User: My target is an antibiotic biosynthesis monooxygenase from Sphingomonadales, possibly one domain of it.

Target sequence: MRDRVIAEFPVKAGKRDEFEATLRSALPDTRAFDGCRDIKVFYDEERNTFVLIEKWDSFAHYDKYIAWRMETGLGAMLDPLLEDGAAALKISRLKATDI

Starting minibinder: DKIIRILRQIYEFLKKAYKKYKDKRARKVVEKLIKIIEAALNEDLSGKEIKEAAERLHEEAEEAYEKHPGDDNIFFIYLLITAYKRALKKQ

Predicted complex (target, then binder):
């Protein structure tokens, strides 16, 4: 599948190292989750934002994954780390084009 | 009270989302959900009435998601409310 999921985490000032450690701790389980094919992690210095570019077998697989994370406390974990808290997380489910 | 605490957490999240979201569709959904919570929190309601408000909250979020399944902001709101509702059932 050529579709992509992009997750953006705008971190609070001074929280970059803590957030990076959180990602390193969490991503093994993400990469093992049913339907996860690839996750590349990028950092945008101007926005202090981690950007994950993800490949999943389908949006349905991703939707199950992120629902599991939300049920197991992702919102509470992100609140102290993101600028404006967990609401700052941006998820984009992007359909591929033939362009 | 656990359900009231959870409703206050959802309320705080929705207020931040309303401030952040720029599209009219997501803003209208968030505003509607905020009104449900405000009505429940501003009245001296029984446990039954508070549970009914939580059910209405989830039903409204689900309806919005089903109507606009590709809207990522509405999707995220639906995920959050669904997770909180499931946490209540585990009690």
């Amino acid at each position: 599948m050529r579709d992509r999921v992009i997750a953006e985490f705008p971190v609070k000032a001074g929280k970059r190292d803590e957030f990076e450690a959180t990602l390193r701790s969490a991503l093994p389980d993400t990469r093992a989750f049913d339907g996860c094919r690839d996750i590349k992690v990028f950092y945008d210095e101007e926005r202090n934002t981690f950007v994950l570019i993800e490949k999943w077998d389908s949006f349905a697989h991703y939707d199950k994954y992120i629902a599991w994370r939300m049920e197991t406390g992702l919102g509470a974990m992100l609140d102290p780390l993101l600028e404006d808290g967990a609401a700052a997380l941006k998820i984009s489910r992007l359909k591929a084009t033939d362009i | 009270d656990k359900i009231i605490r959870i409703l206050r957490q959802i309320y705080e999240f929705l207020k931040k989302a309303y401030k952040k979201y720029k599209d009219k569709r997501a803003r209208k959904v968030v505003e509607k959900l905020i009104k449900i919570i405000e009505a429940a929190l501003n009245e001296d309601l029984s446990g039954k009435e508070i549970k009914e408000a939580a059910e209405r909250l989830h039903e409204e979020a689900e309806e919005a998601y089903e109507k606009h399944p590709g809207d990522d902001n509405i999707f995220f709101i639906y995920l959050l409310i669904t997770a909180y509702k499931r946490a209540l059932k585990k009690q």

Where does the binder sit?

Reply: The site spans a target helix carrying D63, I66, A67, M70 and E71, a stretch from E83 to L89, and the strand I91 to R93. The binder meets it mainly with helices 1 and 4. All structures and binding changes here are computed, with no measurement to confirm them.

User: Could K20R give the binder a tighter hold?

Reply: Yes, a much tighter predicted hold, making this candidate the current lead. On helix 1, lysine hydrogen-bonds to the backbone of target A87, A88 and L89. Arginine trades those bonds for packing and a salt bridge with target D84, still touching A88, while binder F13 gains target A86. The charge pairing plausibly drives the gain.

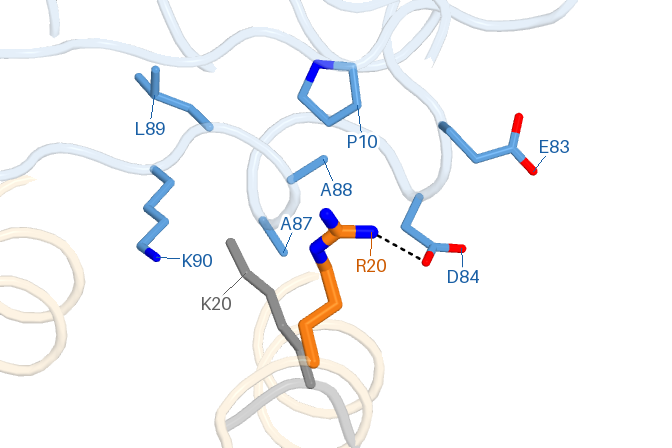
K20R, with the old side chain gray, the new one orange, and target residues including D84, A87, A88 and L89 blue. Each close-up shows one of several predicted models, with close polar atoms joined by dashes; the text goes by what most predictions agree on, which may be fewer bonds.

User: P69L: good idea or bad idea for binding?

Reply: Bad idea; predicted binding drops sharply. The backbone of this loop proline hydrogen-bonds to target R93, which leucine only grazes, and binder L79 loses target M70. Proline's rigidity may hold the loop in shape.

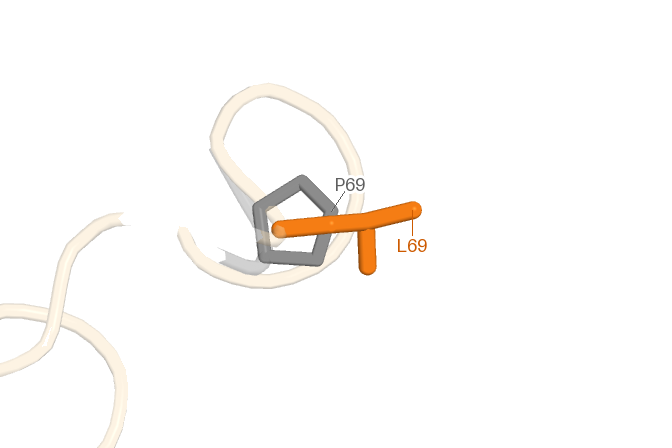
P69L, with no target residue near enough to draw.

User: What's the verdict on F75M/L79R?

Reply: Unfavourable, with far weaker predicted binding. On helix 4, F75 rests against target D63, I66 and R93, and L79 against target I66, A67 and M70. The candidate has no reliable placement, and either the lost ring or the added charge could be responsible.

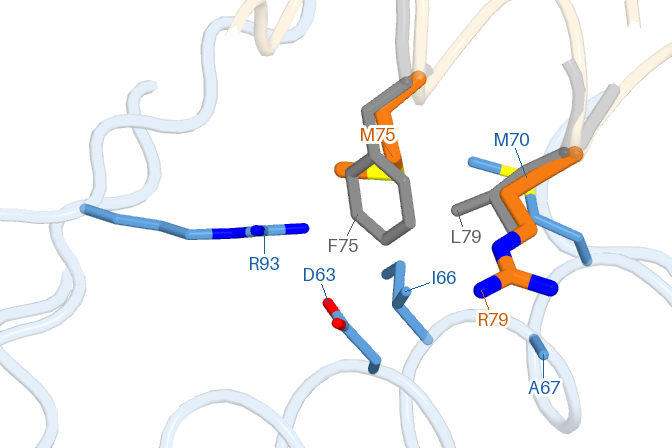
F75M/L79R with target D63, I66, A67, M70 and R93.

User: Does Y21F bind more tightly than the current lead?

Reply: No; modelled binding is far weaker. This loop tyrosine only brushes target A87, yet removing its hydroxyl leaves the binder's position uncertain. The contacts don't explain why.

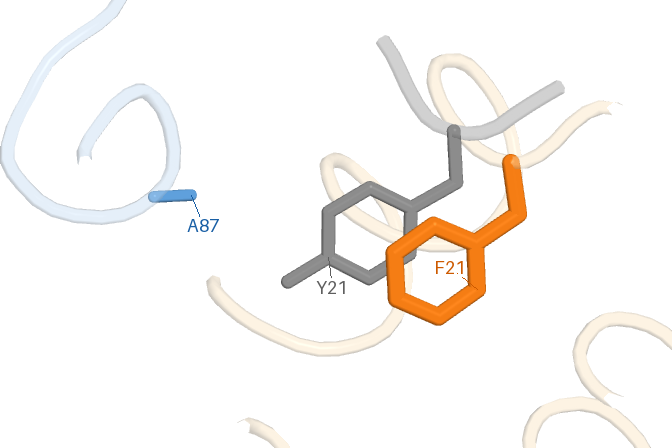
Y21F beside target A87.

User: Could A83L tighten the hold?

Reply: No, a much looser hold is predicted. This helix 4 alanine sits against target M70, and with leucine no dependable arrangement emerges. There may be room only for a small side chain.

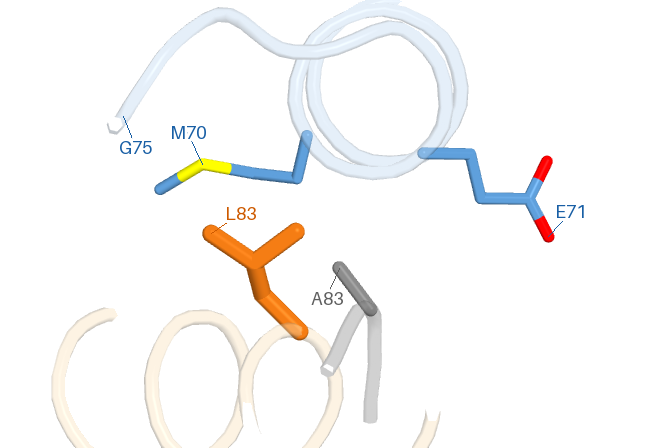
A83L with target M70, E71 and G75.

User: Is F75E a good or bad idea?

Reply: Bad; expected affinity falls steeply, with no trustworthy pose. Glutamate removes the ring lying against target I66 and R93, and its charge may repel target D63.

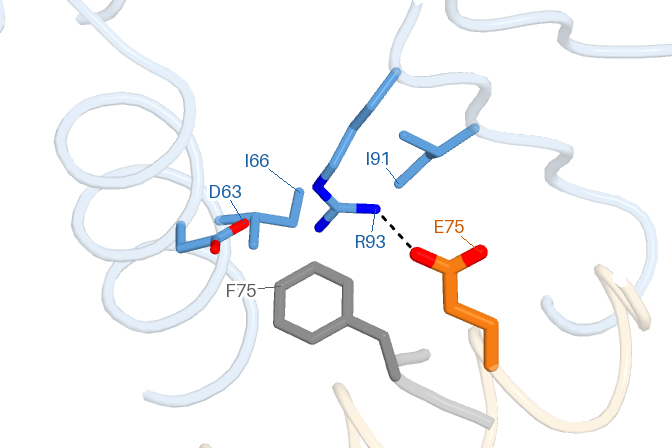
F75E with target D63, I66, I91 and R93.

User: What's the verdict on A17S?

Reply: Strongly unfavourable for predicted binding. This helix 1 alanine hardly reaches target A87, and the serine candidate cannot be placed confidently. Serine may weaken the helix, but the contacts offer no explanation.

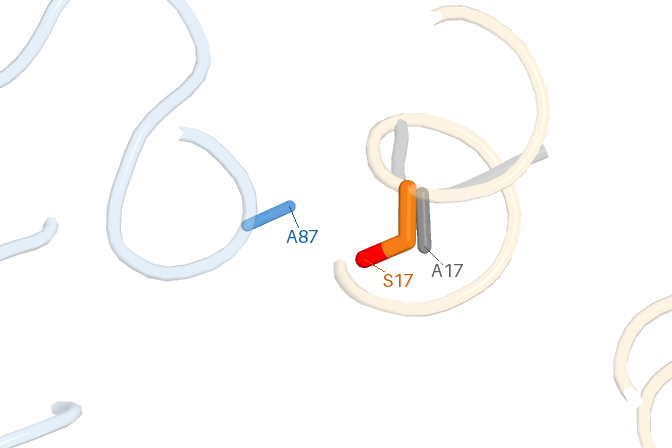
A17S overlaid on the earlier design's pose, beside target A87.

User: Does the L80K candidate bind more tightly?

Reply: No; computed binding is much weaker, and the pose is uncertain. Leucine on helix 4 leans on target M70, a greasy neighbour that probably accommodates a charge poorly.

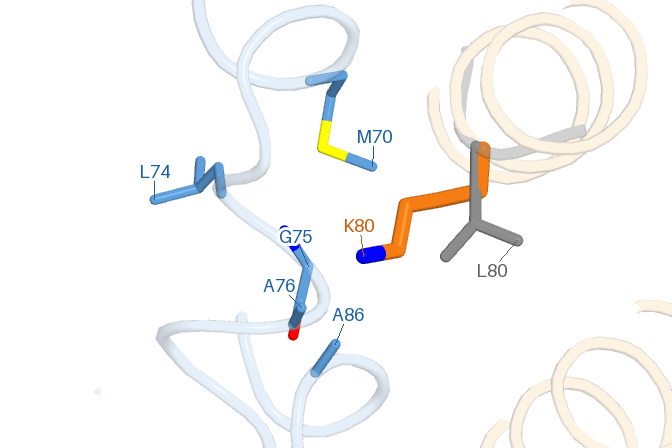
L80K overlaid on the earlier design's pose, with target residues including M70, L74 and A86.

User: Could F75D give a firmer grip?

Reply: No, the predicted grip is far looser, with no settled placement. Short, acidic aspartate is unlikely to replace the ring's packing on target I66 and, like glutamate, may repel target D63.

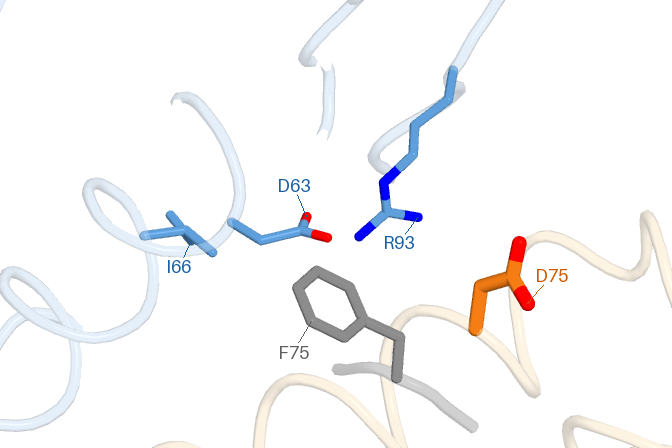
F75D with target D63, I66 and R93.

User: K16R/L79Y: good or bad for binding?

Reply: Bad; modelled binding drops heavily. K16 on helix 1 touches target D84, L79 fits against target I66, A67 and M70, and their replacements have no reliable pose. Tyrosine may crowd that patch, but neither mutation is tested alone.

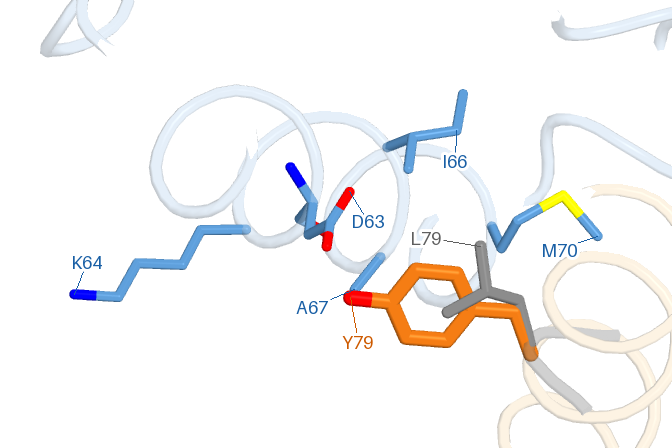
L79Y overlaid on the earlier design's pose, with target residues including I66, A67 and M70.

User: And the verdict on F75P?

Reply: Unfavourable, with much weaker expected binding and no clear placement. Proline removes the aromatic surface facing target I66 and R93, and may also distort helix 4.

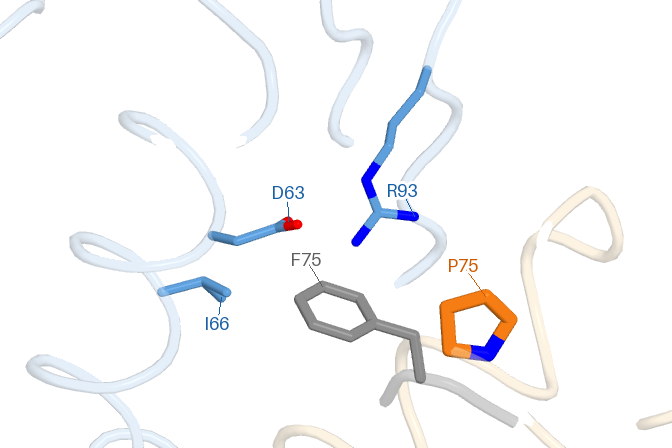
F75P with target D63, I66 and R93.

User: Does A17I/G70D bind more tightly than the current lead?

Reply: No; predicted binding is weaker. Isoleucine now packs against target A87, which binder K16, R20 and F76 also engage, while loop position 70 still only skims target R93. However, binder F76 loses target M70 and I91, and binder L79 loses target M70. The binder may shift at helix 4's expense, though neither mutation can be singled out.

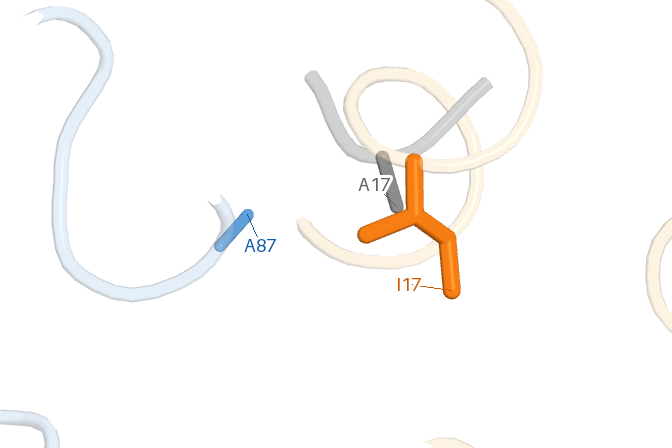
A17I beside target A87.

User: Could R20Y/D72F strengthen the hold?

Reply: No, the computed hold is far looser, and the pose is unresolved. R20 pairs with target D84, and D72 on helix 4 with target R93. Uncharged aromatics can form neither salt bridge, and either loss could matter.

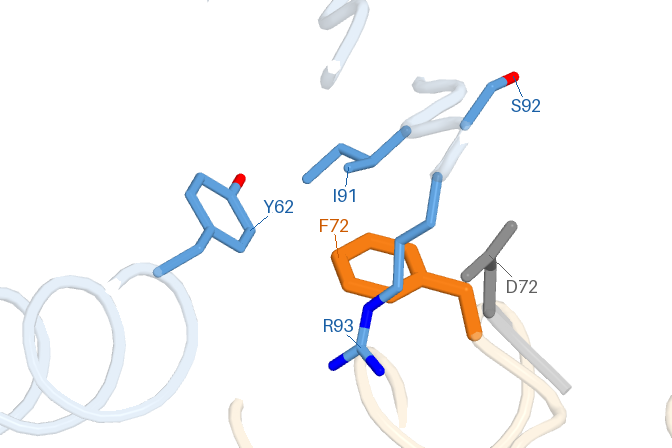
D72F with target Y62, I91, S92 and R93.

User: F75H: good idea or bad?

Reply: Neither, really. Predicted binding holds about steady, so the lead keeps F75. Histidine retains packing on target R93 and hydrogen-bonds to D63, but gives up I66. Binder R20 gains a hydrogen bond to target E83's backbone, while binder P69 loses its bond to target R93 and binder L79 loses target I66 and A67. A flat ring seems to suit this spot, with gains offsetting losses.

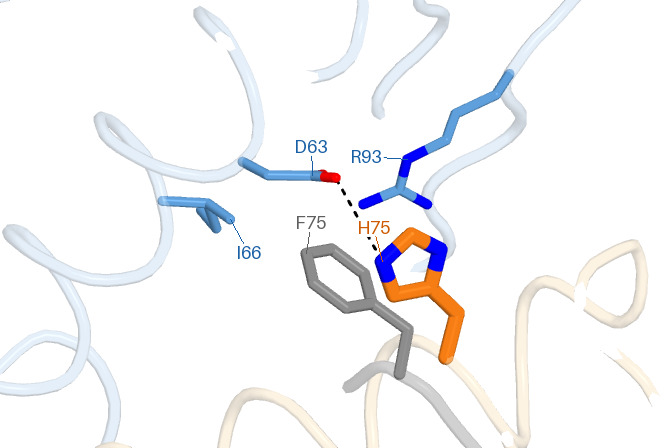
F75H with target D63, I66 and R93.

User: What's the verdict on F76S?

Reply: Unfavourable: modelled binding is far weaker, with no dependable pose. This helix 4 phenylalanine contacts target M70, L89 and I91, and serine is probably too small and polar for that hydrophobic patch.

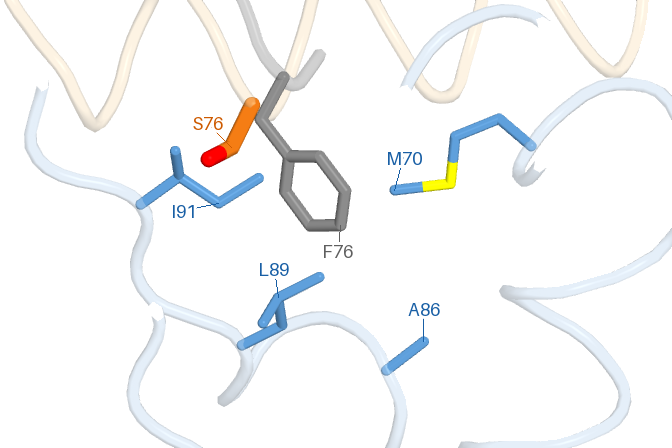
F76S with target M70, A86, L89 and I91.

User: Does D72L bind the target more tightly?

Reply: No; expected binding is much weaker, and placement is uncertain. Aspartate lies against target I91 and S92, hydrogen-bonds to R93's backbone and pairs with its charge. Leucine's side chain can make neither polar interaction, which likely explains the loss.

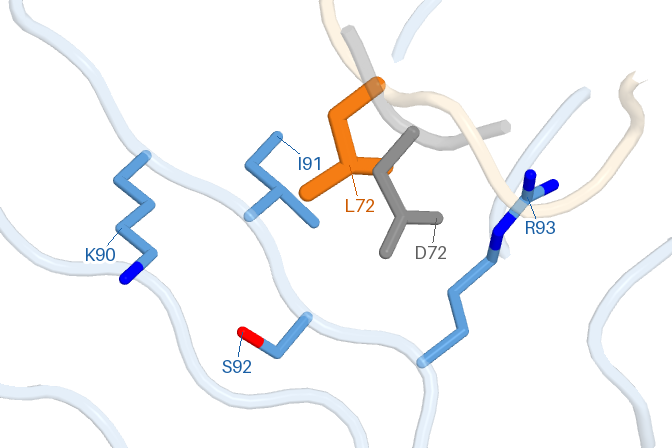
D72L with target K90, I91, S92 and R93.

User: Could F76L give a tighter hold?

Reply: Yes, a tighter predicted hold, so F76L joins K20R in the current lead. Leucine keeps target L89 but drops M70 and I91, and binder L80 also loses target M70. Lost contacts don't explain an improvement, though a smaller hydrophobic side chain may fit more comfortably.

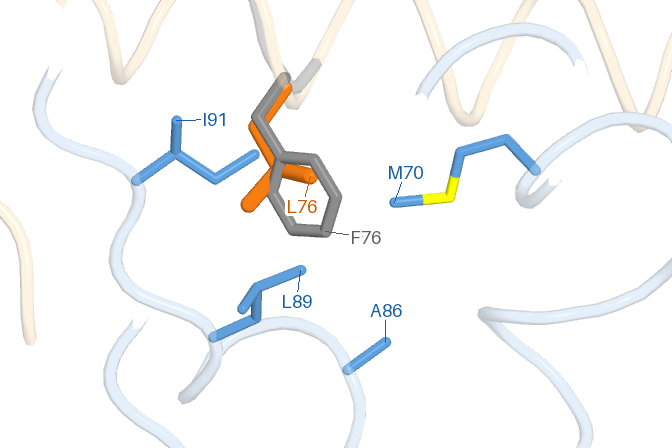
F76L with target M70, A86, L89 and I91.

User: D44R/H58Y: good idea or bad?

Reply: Good idea; predicted affinity rises, and both mutations enter the current lead. Neither loop position 44 nor position 58 on helix 3 steadily contacts the target, before or after. Binder K19 gains a salt bridge with target D84, suggesting an indirect effect that cannot be assigned to either mutation.

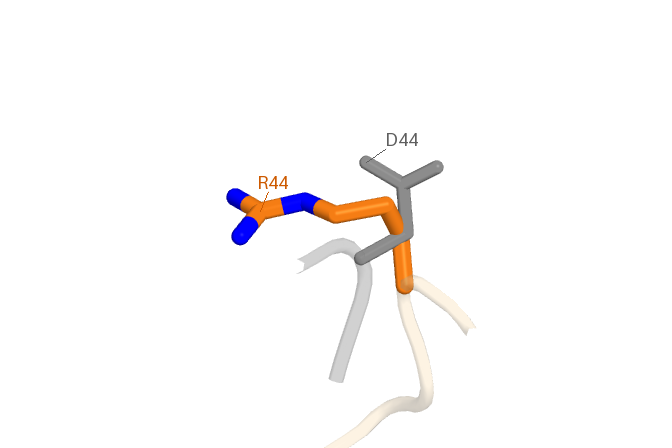
D44R, with no target residue near enough to draw.

User: What's the verdict on P69Y?

Reply: Unfavourable, with weaker predicted binding. Proline's backbone hydrogen bond to target R93 gives way to a glancing contact between tyrosine and target D63. Since F75H loses that bond without a net penalty, loop shape may matter too.

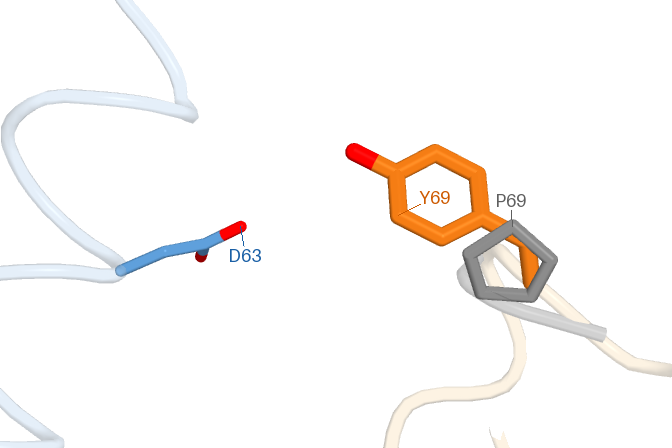
P69Y beside target D63.

User: Which design comes out best?

Reply: The one carrying K20R/D44R/H58Y/F76L, predicted to bind far better than the start, with a confidently modelled interface.

Final sequence: DKIIRILRQIYEFLKKAYKRYKDKRARKVVEKLIKIIEAALNERLSGKEIKEAAERLYEEAEEAYEKHPGDDNIFLIYLLITAYKRALKKQ

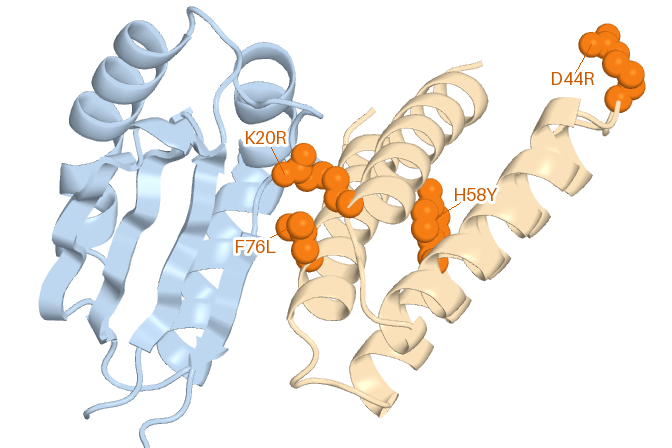
The final complex, with the target pale blue, the binder pale orange and the K20R/D44R/H58Y/F76L side chains as orange spheres.

User: So what does this target want from a binder?

Reply: The predictions favour a hydrophobic centre flanked by charge pairs. On binder helix 4, that means a flat ring at 75, phenylalanine or histidine, against target R93; leucine at 76 against target L89; leucine at 79 on target I66, A67 and M70; and a small alanine at 83 beside target M70.

Around that centre, binder D72 pairs with target R93, binder R86 with target E71, and binder R20 and K19 with target D84, while binder F13 covers target A86 and A87. The predictions also favour keeping binder P69, A17 and Y21, and adding D44R/H58Y together.

They argue against acids or proline at binder position 75, serine at 76, lysine at 80, extra bulk at 83, and hydrophobic replacements for D72.